# Supplementary note: substitutions in a nanobody against a guanylate kinase-like domain

The target is the guanylate kinase-like domain-containing protein from a Parcubacteria group bacterium.

Target sequence: MEAVTVKQVVVIAGPSGSGKNVVINEILKRYPNCARLVTATTRAMRPGEQEGVDYYFMSQEQFDEQLSAGNILEHRFVPALNTYYGTYLPDLAKRMSEGKIVFAQVDIEGARLLKSRYGATTIFIMPESLEQFRARLHVRNPEWSEIEFKARMKVTEQELHEHAPQYDYRIVNADGKLEDTLREVVEIMQKEGYNLST

Starting nanobody, the first template (both chains numbered sequentially): QVQLVESGGGLVQPGRSLRLSCAASGYTISRSVMAWYRQAPGKQRELVASITITGDTIYADSVKGRFTISRDNGKNTVYLQMNSLKPEDTAVYYCNVLSRDYWGQGTQVTVSS

Predicted structure:
């Protein structure tokens, strides 16, 4: 009788604009036992949103308590919205207890933590080229100055040069090849012992 | 937990200097591109300066030759030396970890006679 080792946490990483959100969204559509890690936020719930589904909605005081307790793995503040967003580890525990495979978007330090603690397989989504990536960034961020684009491109170069090699897998997400990218992710997950179901 | 705390702002006369500091905790700045942004009343936030892990710098045209970004990895702190200040430099200045979008709460700089 074989011991069953079932992995439940997958890290998807990559530079902004690499298409990682599209990859995750398509997998969630196809595999009902997959879920995205739900983020904590300090903004108010909007009509039609649900607690623990769209976000975990918190006061600033509650967010600070969770951060101090070590329950927020990564966080960012959006000054224009006066709002914090944070990667919420208690949601991870909840989704795992529900039998879900949980997709987490974290940086390299978060990826190392999730790998060591949960046995997560880590996948880095590569842009096809720096040229393609720059073009996507221009479209998505028309308000950025040229110096901000330069600074952001330096960040991407660092991620590709120094961080991408540290992930378990690297997948190129080329324009017009999304289906190939999805197939590669699914094949990796099957190889690594994830129990995907349709 | 990551915190970025800016300090060193204030009210100064044109032509004077200020040195802004951004002390980081819960994050090691030596591994990241660090940046200073500013936002004047009624304007969009703009990048002022950035410094890479290898020390390469980028400056906005409006501050070149007057402002200098630097870091002290031993103190986990990034600085913005602001010389020859002009009324147009009046803004809230924010420290930022560019790759992670971590922000401080900002420090006010007011240049006025």
């Amino acid at each position: 009788m074989e011991a069953v080792t079932v992995k439940q946490v997958v890290v998807i990483a990559g530079p902004s604009g690499s298409g990682k959100n599209v990859v995750i969204n398509e997998i969630l559509k196809r595999y009902p036992n997959c879920a995205r890690l739900v983020t904590a936020t300090t903004r108010a719930m909007r009509p039609g949103e649900q607690e623990g589904v769209d976000y975990y909605f918190m006061s600033q005081e509650q967010f600070d308590e969770q951060l101090s307790a070590g329950n927020i793995l990564e966080h960012r503040f959006v000054p224009a919205l006066n709002t914090y967003y944070g990667t919420y580890l208690p949601d991870l525990a909840k989704r795992m207890s529900e039998g879900k495979i949980v997709f987490a978007q974290v940086d390299i330090e978060g990826a190392r933590l999730l790998k060591s603690r949960y046995g997560a397989t880590t996948i880095f989504i590569m842009p096809e080229s720096l040229e393609q990536f720059r073009a996507r960034l221009h479209v998505r961020n028309p308000e950025w100055s040229e110096i901000e684009f330069k600074a952001r491109m330096k960040v991407t170069e660092q991620e590709l040069h120094e961080h991408a090699p540290q992930y378990d897998y690297r997948i190129v997400n080329a324009d017009g090849k999304l289906e190939d990218t999805l197939r590669e992710v699914v094949e990796i997950m099957q190889k690594e012992g994830y129990n995907l179901s349709t | 937990q990551v915190q970025l705390v800016e300090s060193g702002g204030g009210l100064v006369q044109p032509g004077r200097s200020l040195r802004l500091s951004c002390a980081a905790s819960g994050y090691t700045i030596s591994r990241s591109v660090m940046a200073w942004y500013r936002q004047a009343p009624g304007k969009q936030r703009e990048l002022v300066a950035s410094i890479t892990i290898t020390g390469d710098t980028i400056y906005a045209d409006s501050v070149k030759g007057r402002f200098t970004i630097s870091r002290d990895n031993g103190k986990n702190t990034v600085y913005l030396q602001m010389n020859s200040l002009k009324p147009e430099d009046t803004a809230v200045y924010y420290c930022n970890v560019l790759s992670r979008d971590y922000w401080g709460q900002g420090t006010q700089v007011t240049v006025s006679s």

All structures here are computed, and each reported effect rests on a structure prediction model's score for the interface, not on a measurement.

## Step 1: tyrosine in place of Arg31, tryptophan in place of Thr52

With tyrosine in place of Arg31 and tryptophan in place of Thr52 introduced, the predicted affinity of the binder for the target fell. In the template, Arg31 (CDR1) formed a salt bridge with target Glu109 and a hydrogen bond from its backbone to target Gln158, while Thr52 (CDR2) packed against target Lys154. Neither new side chain was placed reliably. Tyrosine cannot replace the positive charge that faced Glu109, which may have contributed, but the two substitutions were not separated. The template was kept.

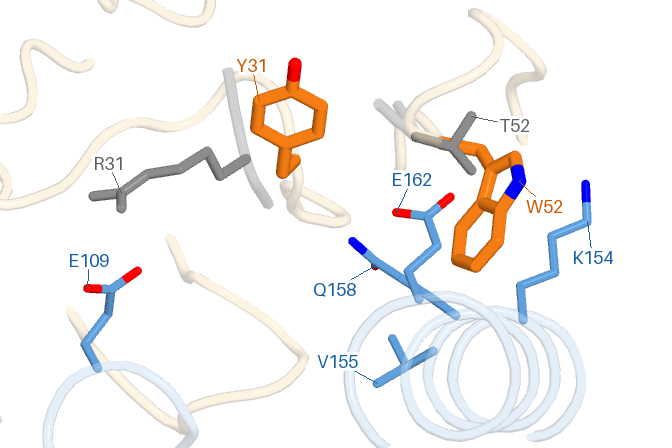
Tyrosine in place of Arg31 and tryptophan in place of Thr52 (old side chains gray, new ones orange), with target residues Glu109, Lys154, Val155, Gln158 and Glu162 in blue. In every panel, a dashed line is a polar contact in that particular model; a bond that most other predictions lack is treated as absent in the text.

## Step 2: methionine in place of Ile58, aspartate in place of Leu98

With methionine in place of Ile58 and aspartate in place of Leu98, the complex with the target was predicted to be less stable. Ile58 (CDR2) had packed on target Ile147, Lys150 and Ala151. Leu98 (CDR3) had packed on target Ala151, Arg152 and Val155, and its backbone hydrogen-bonded to Arg152. The model gave no dependable position for either replacement. A charged aspartate is probably a poor substitute for leucine beside Ala151 and Val155, though methionine's share is unknown. The template stayed unchanged.

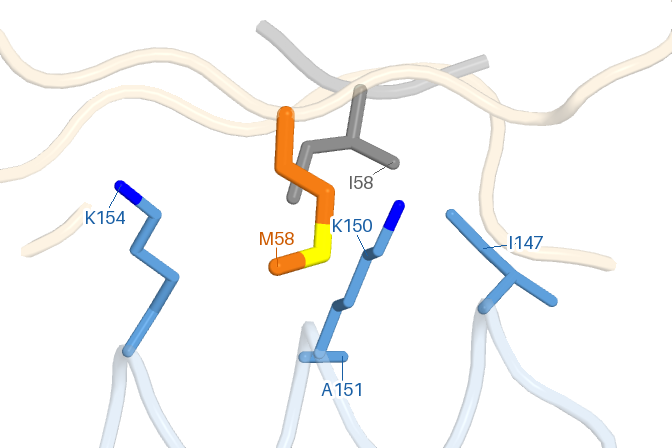
Methionine in place of Ile58, with target residues Ile147, Lys150, Ala151 and Lys154.

## Step 3: arginine in place of Leu98

Introduced into the binder alone, arginine in place of Leu98 gave a predicted affinity that was compromised. This substitution tested the same CDR3 position, where leucine had packed on target Ala151, Arg152 and Val155. The arginine could not be placed with confidence. As with aspartate, a charged side chain had replaced an apolar one against a partly apolar surface, which is the likeliest reason for the loss. Leu98 remained in the template.

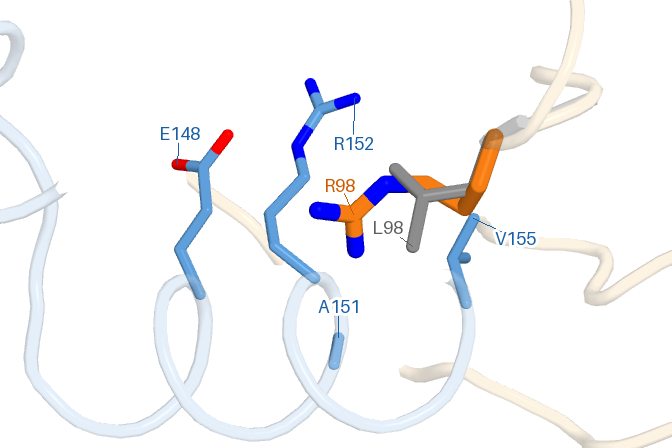
Arginine in place of Leu98, laid onto the earlier design's pose, with target residues Glu148, Ala151, Arg152 and Val155.

## Step 4: serine in place of Thr52, phenylalanine in place of Leu98

For serine in place of Thr52 together with phenylalanine in place of Leu98, predicted affinity was flagged as down. Thr52 had packed on target Lys154, and Leu98 on target Ala151, Arg152 and Val155. Both new side chains lacked a trustworthy position. Phenylalanine is apolar, so polarity cannot explain its part in this result; its larger size may have mattered, but the paired serine leaves that open. The template was not changed.

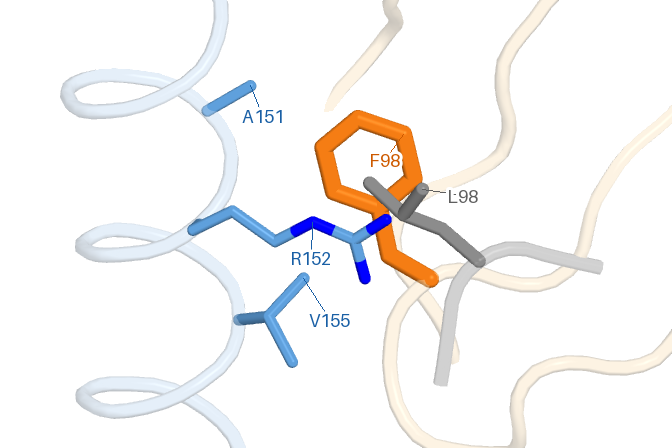
Phenylalanine in place of Leu98, with target residues Ala151, Arg152 and Val155.

## Step 5: isoleucine in place of Leu98, glutamine in place of Tyr102

The variant with isoleucine in place of Leu98 and glutamine in place of Tyr102 showed reduced predicted binding to the target. Tyr102, also in CDR3, had packed on target His75, while Leu98 held its contacts with Ala151, Arg152 and Val155. The model settled on no clear placement for either newcomer. Glutamine lacks the aromatic ring that had faced His75, a plausible cost. Isoleucine is as apolar as leucine, and the contacts do not show whether it did harm. The template was retained.

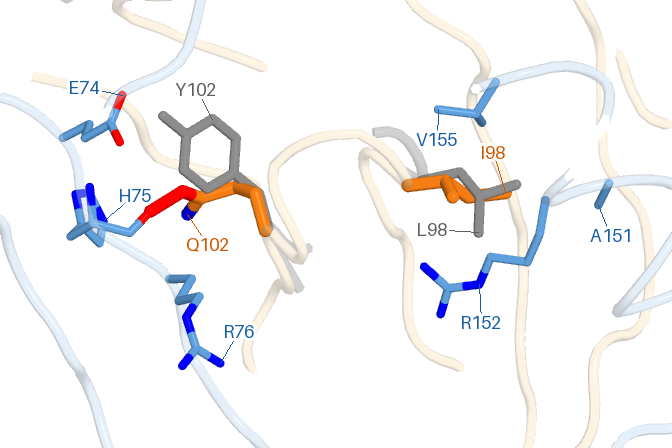
Isoleucine in place of Leu98 and glutamine in place of Tyr102, with target residues Glu74, His75, Arg76, Ala151, Arg152 and Val155.

## Step 6: phenylalanine in place of Val33, leucine in place of Tyr102

Phenylalanine in place of Val33 and leucine in place of Tyr102, when placed in the template, unfavorably shifted predicted binding to the target. Val33 (CDR1) had packed on target Val155, and Tyr102 on target His75. Neither replacement was positioned reliably. Leucine, like glutamine before it, removed the aromatic ring near His75, which may be part of the cause, but phenylalanine at position 33 could equally have contributed. Both original residues stayed.

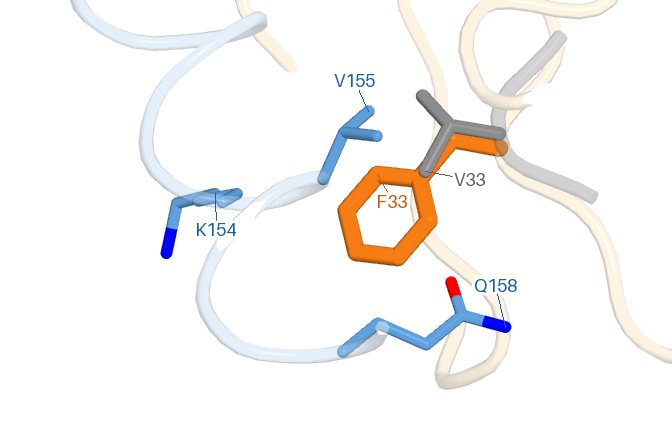
Phenylalanine in place of Val33, with target residues Lys154, Val155 and Gln158.

## Step 7: glutamate in place of Ile53, leucine in place of Asp101

With glutamate in place of Ile53 and leucine in place of Asp101 introduced, the predicted affinity of the binder for the target held roughly steady. Ile53 (CDR2) had packed on target Gln158; the glutamate instead sat close to target Glu162, which carries the same negative charge. In CDR3, leucine kept the packing on target Arg76 that Asp101 had made. A mild repulsion at Glu162 may have been balanced elsewhere, but the pair cannot show this. Neither substitution was carried forward.

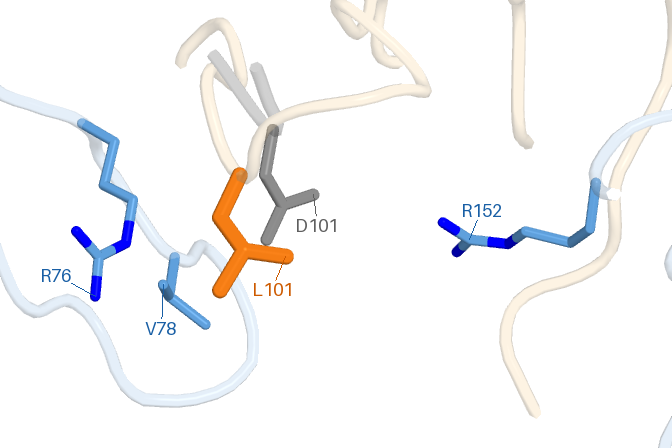
Leucine in place of Asp101, with target residues Arg76, Val78 and Arg152.

## Step 8: asparagine in place of Ser50, aspartate in place of Thr52

With asparagine in place of Ser50 and aspartate in place of Thr52, the complex with the target was predicted to be less stable. Both positions lie in CDR2. Ser50 had only grazed target Ala151, and Thr52 had packed on target Lys154. Neither new side chain received a reliable position. Aspartate's negative charge might have been expected to suit Lys154, yet no such pairing appeared, and the contacts do not explain the loss. The template was left as it was.

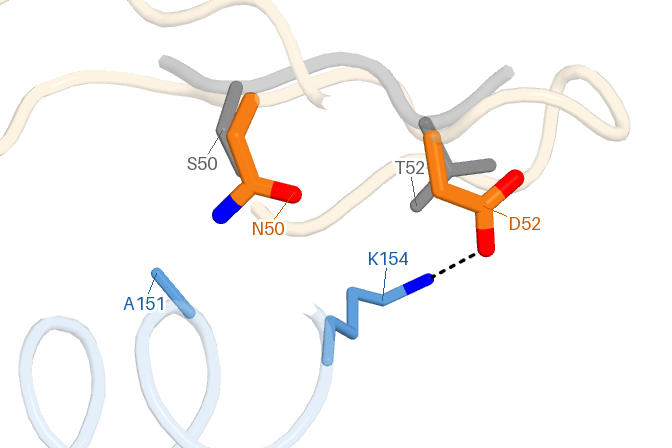
Asparagine in place of Ser50 and aspartate in place of Thr52, with target residues Ala151 and Lys154.

## Step 9: lysine in place of Arg100

Introduced into the binder, lysine in place of Arg100 gave a predicted affinity that was improved. Arg100 (CDR3) had packed on target Asp107, in a loop, and formed a salt bridge with it. Lysine did both as well. Keeping the positive charge opposite an acid explains why nothing was lost, but the contacts do not reveal why lysine came out ahead. Lys100 entered the template.

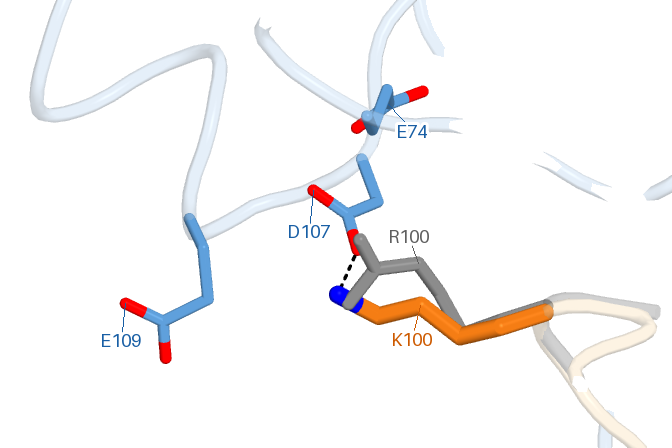
Lysine in place of Arg100, with target residues Glu74, Asp107 and Glu109.

## Step 10: tyrosine in place of Asp101

For tyrosine in place of Asp101, predicted affinity was flagged as up. Asp101 had packed on target Arg76, formed a salt bridge with target Arg152 and shared a backbone-to-backbone hydrogen bond with target Phe77. Tyrosine gave up the salt bridge but packed on both Arg76 and Arg152 and hydrogen-bonded to Arg152. An aromatic ring lying against two arginines probably more than repaid the lost charge pair. Tyr101 joined Lys100 in the template.

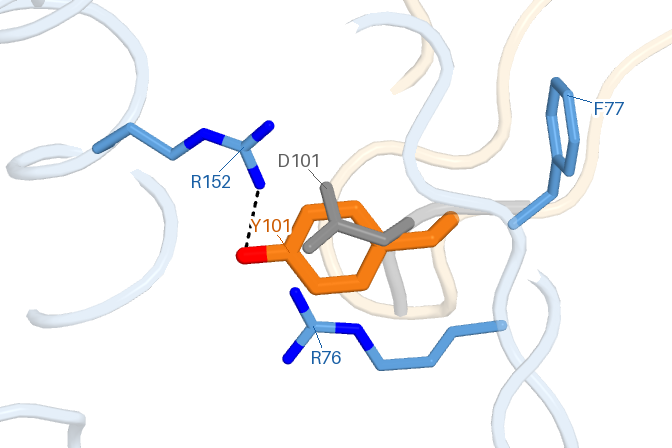
Tyrosine in place of Asp101, with target residues Arg76, Phe77 and Arg152.

## Step 11: tyrosine in place of Val33, glutamate in place of Ile58

The variant with tyrosine in place of Val33 and glutamate in place of Ile58 showed reduced predicted binding to the target. On paper it gained much: Tyr33 reached target Lys154, Val155 and Gln158, Glu58 formed a salt bridge with target Lys150, and the binder's Tyr37 hydrogen-bonded to Arg152. However, Ile58's packing on Ile147 and Ala151 disappeared, as did that of Thr52 on Lys154 and of Leu98 on Ala151 and Arg152. These losses probably outweighed the gains. The template kept Val33 and Ile58.

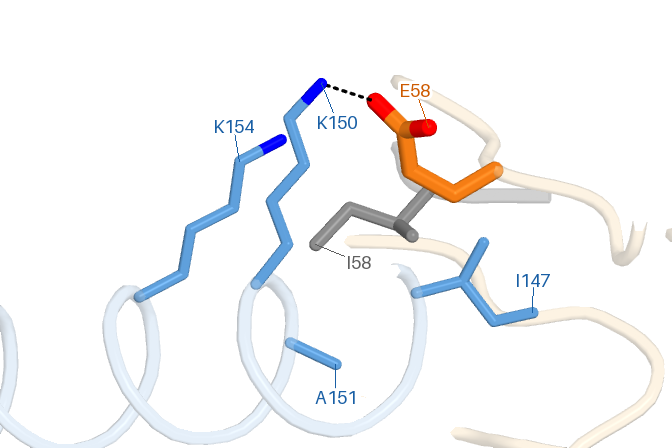
Glutamate in place of Ile58, with target residues Ile147, Lys150, Ala151 and Lys154.

## Step 12: isoleucine in place of Val33, phenylalanine in place of Ser50

Isoleucine in place of Val33 and phenylalanine in place of Ser50, when placed in the template, favorably shifted predicted binding to the target. Ile33 kept the packing on target Val155 and added Lys154. Phe50 replaced a marginal contact with packing on target Ile147, Lys150, Ala151 and Lys154. Ile58 lost its contacts with Lys150 and Ala151, and Tyr37 its packing on Glu148, while Ala60 gained Ile147. The added apolar surface likely helped, though the two substitutions were not tested apart. Both were carried forward.

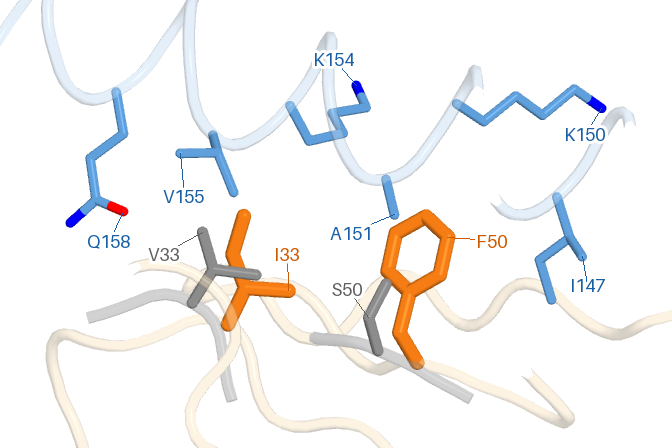
Isoleucine in place of Val33 and phenylalanine in place of Ser50, with target residues Ile147, Lys150, Ala151, Lys154, Val155 and Gln158.

## Step 13: tryptophan in place of Thr52

With tryptophan in place of Thr52 introduced on its own, the predicted affinity of the binder for the target fell sharply. The threonine had packed on target Lys154; the tryptophan had no reliable position. Its much greater bulk may not fit here, although serine and aspartate, neither of them bulky, had also been part of losing pairs. Thr52 stayed in the template.

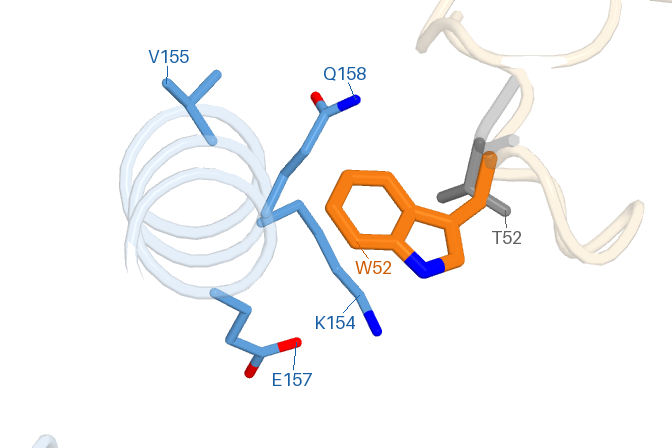
Tryptophan in place of Thr52, with target residues Lys154, Val155, Glu157 and Gln158.

## Step 14: aspartate in place of Ile58, alanine in place of Ser99

With aspartate in place of Ile58 and alanine in place of Ser99, the complex with the target was predicted to be more stable. Beside Phe50, Ile58 had retained only its packing on target Ile147; Asp58 exchanged this for a salt bridge with target Lys150. Ala99 (CDR3) packed on target Val155, which Ser99 had scarcely met. Arg31 also gained a salt bridge with Glu162, Tyr37 packing on Glu148, and Leu98 a backbone hydrogen bond to Arg152. The new charge pair plausibly helped, but alanine's share is unresolved. Both substitutions entered the template.

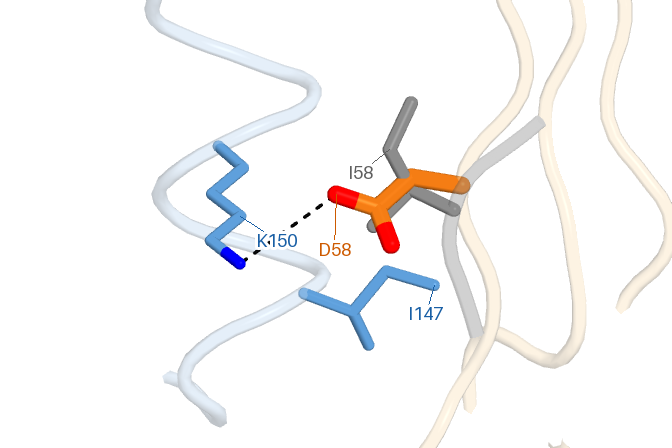
Aspartate in place of Ile58, with target residues Ile147 and Lys150.

## Step 15: leucine in place of Tyr101

Introduced into the binder, leucine in place of Tyr101 gave a predicted affinity that was severely compromised. Tyr101 had packed on target Arg76 and Arg152 and shared a backbone-to-backbone hydrogen bond with Phe77; leucine kept only the packing on Arg76. Tyr37 lost its contacts with Glu148, and Leu98 its backbone hydrogen bond to Arg152. Losing the aromatic ring between the arginines probably accounts for part of the drop. Tyr101 was kept.

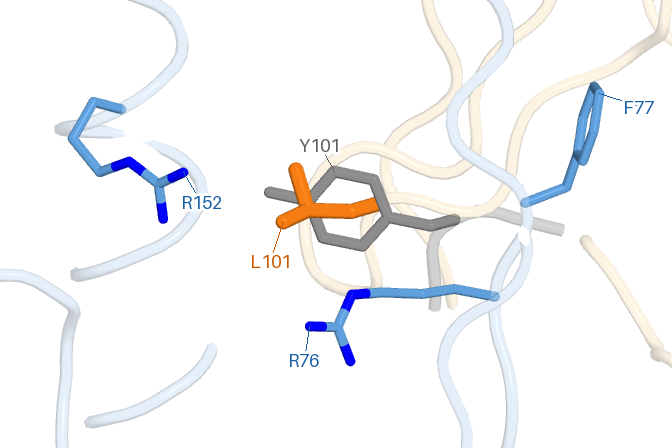
Leucine in place of Tyr101, with target residues Arg76, Phe77 and Arg152.

## Step 16: glutamine in place of Ile33, asparagine in place of Tyr101

For glutamine in place of Ile33 and asparagine in place of Tyr101, predicted affinity was flagged as down. Gln33's side chain hydrogen-bonded to the backbone of target Lys154, but packing on Val155 was lost. Asn101 made only marginal contact with Arg76, Phe77 and Arg152. Arg31 switched its salt bridge from Glu162 to Glu109, and Leu98 lost its packing on Val155 and its backbone hydrogen bond. Two smaller or more polar side chains probably covered the surface less well. The template stood.

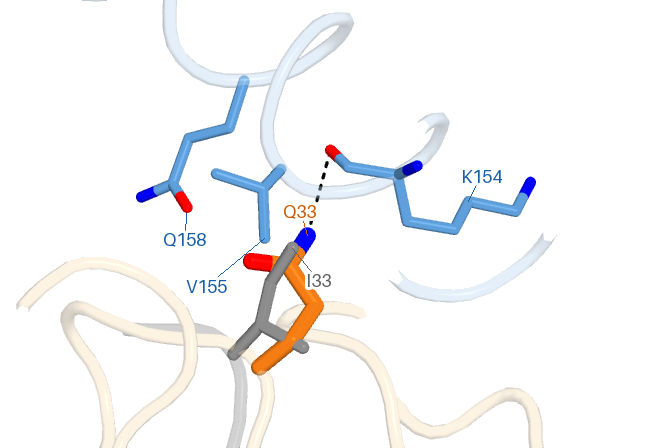
Glutamine in place of Ile33, with target residues Lys154, Val155 and Gln158.

## The final design

The best design was therefore the template from step 14, carrying Ile33, Phe50, Asp58, Ala99, Lys100 and Tyr101. Its predicted binding was far better than that of the starting nanobody.

Final nanobody sequence: QVQLVESGGGLVQPGRSLRLSCAASGYTISRSIMAWYRQAPGKQRELVAFITITGDTDYADSVKGRFTISRDNGKNTVYLQMNSLKPEDTAVYYCNVLAKYYWGQGTQVTVSS

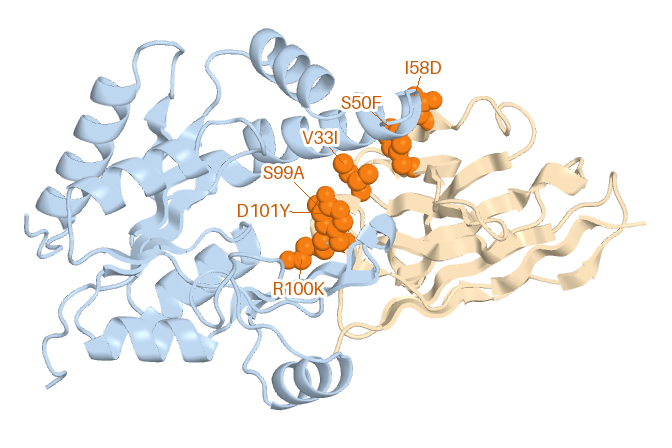
The whole final complex, with the target in pale blue, the binder in pale orange and the side chains that differ from the start as orange spheres.

## What this target wants from a binder

The predictions favor an apolar center edged by matched charges. Against the target helix containing Ile147, Ala151 and Val155, they favor leucine at position 98: arginine failed alone, and aspartate, phenylalanine and isoleucine failed in pairs. Isoleucine at 33 and phenylalanine at 50 are favored as a pair, whereas aromatic residues or glutamine at 33 appeared only in losing pairs.

Position 101 calls for tyrosine, whose ring meets Arg76 and Arg152; leucine there was strongly disfavored. Position 100 suits a positive charge facing Asp107, with lysine preferred to arginine. Tyr102, facing His75, is best left aromatic, though its replacements were never tested alone.

An acid at position 58 can pair with Lys150, but context matters: glutamate lost alongside Tyr33, while aspartate won alongside Ala99 once Phe50 was in place. Arg31 is worth keeping near Glu109 and Glu162, and a negative charge at 53 offers no evident gain near Glu162. The predictions advise most clearly against tryptophan at 52, charge at 98 and the loss of the aromatic ring at 101.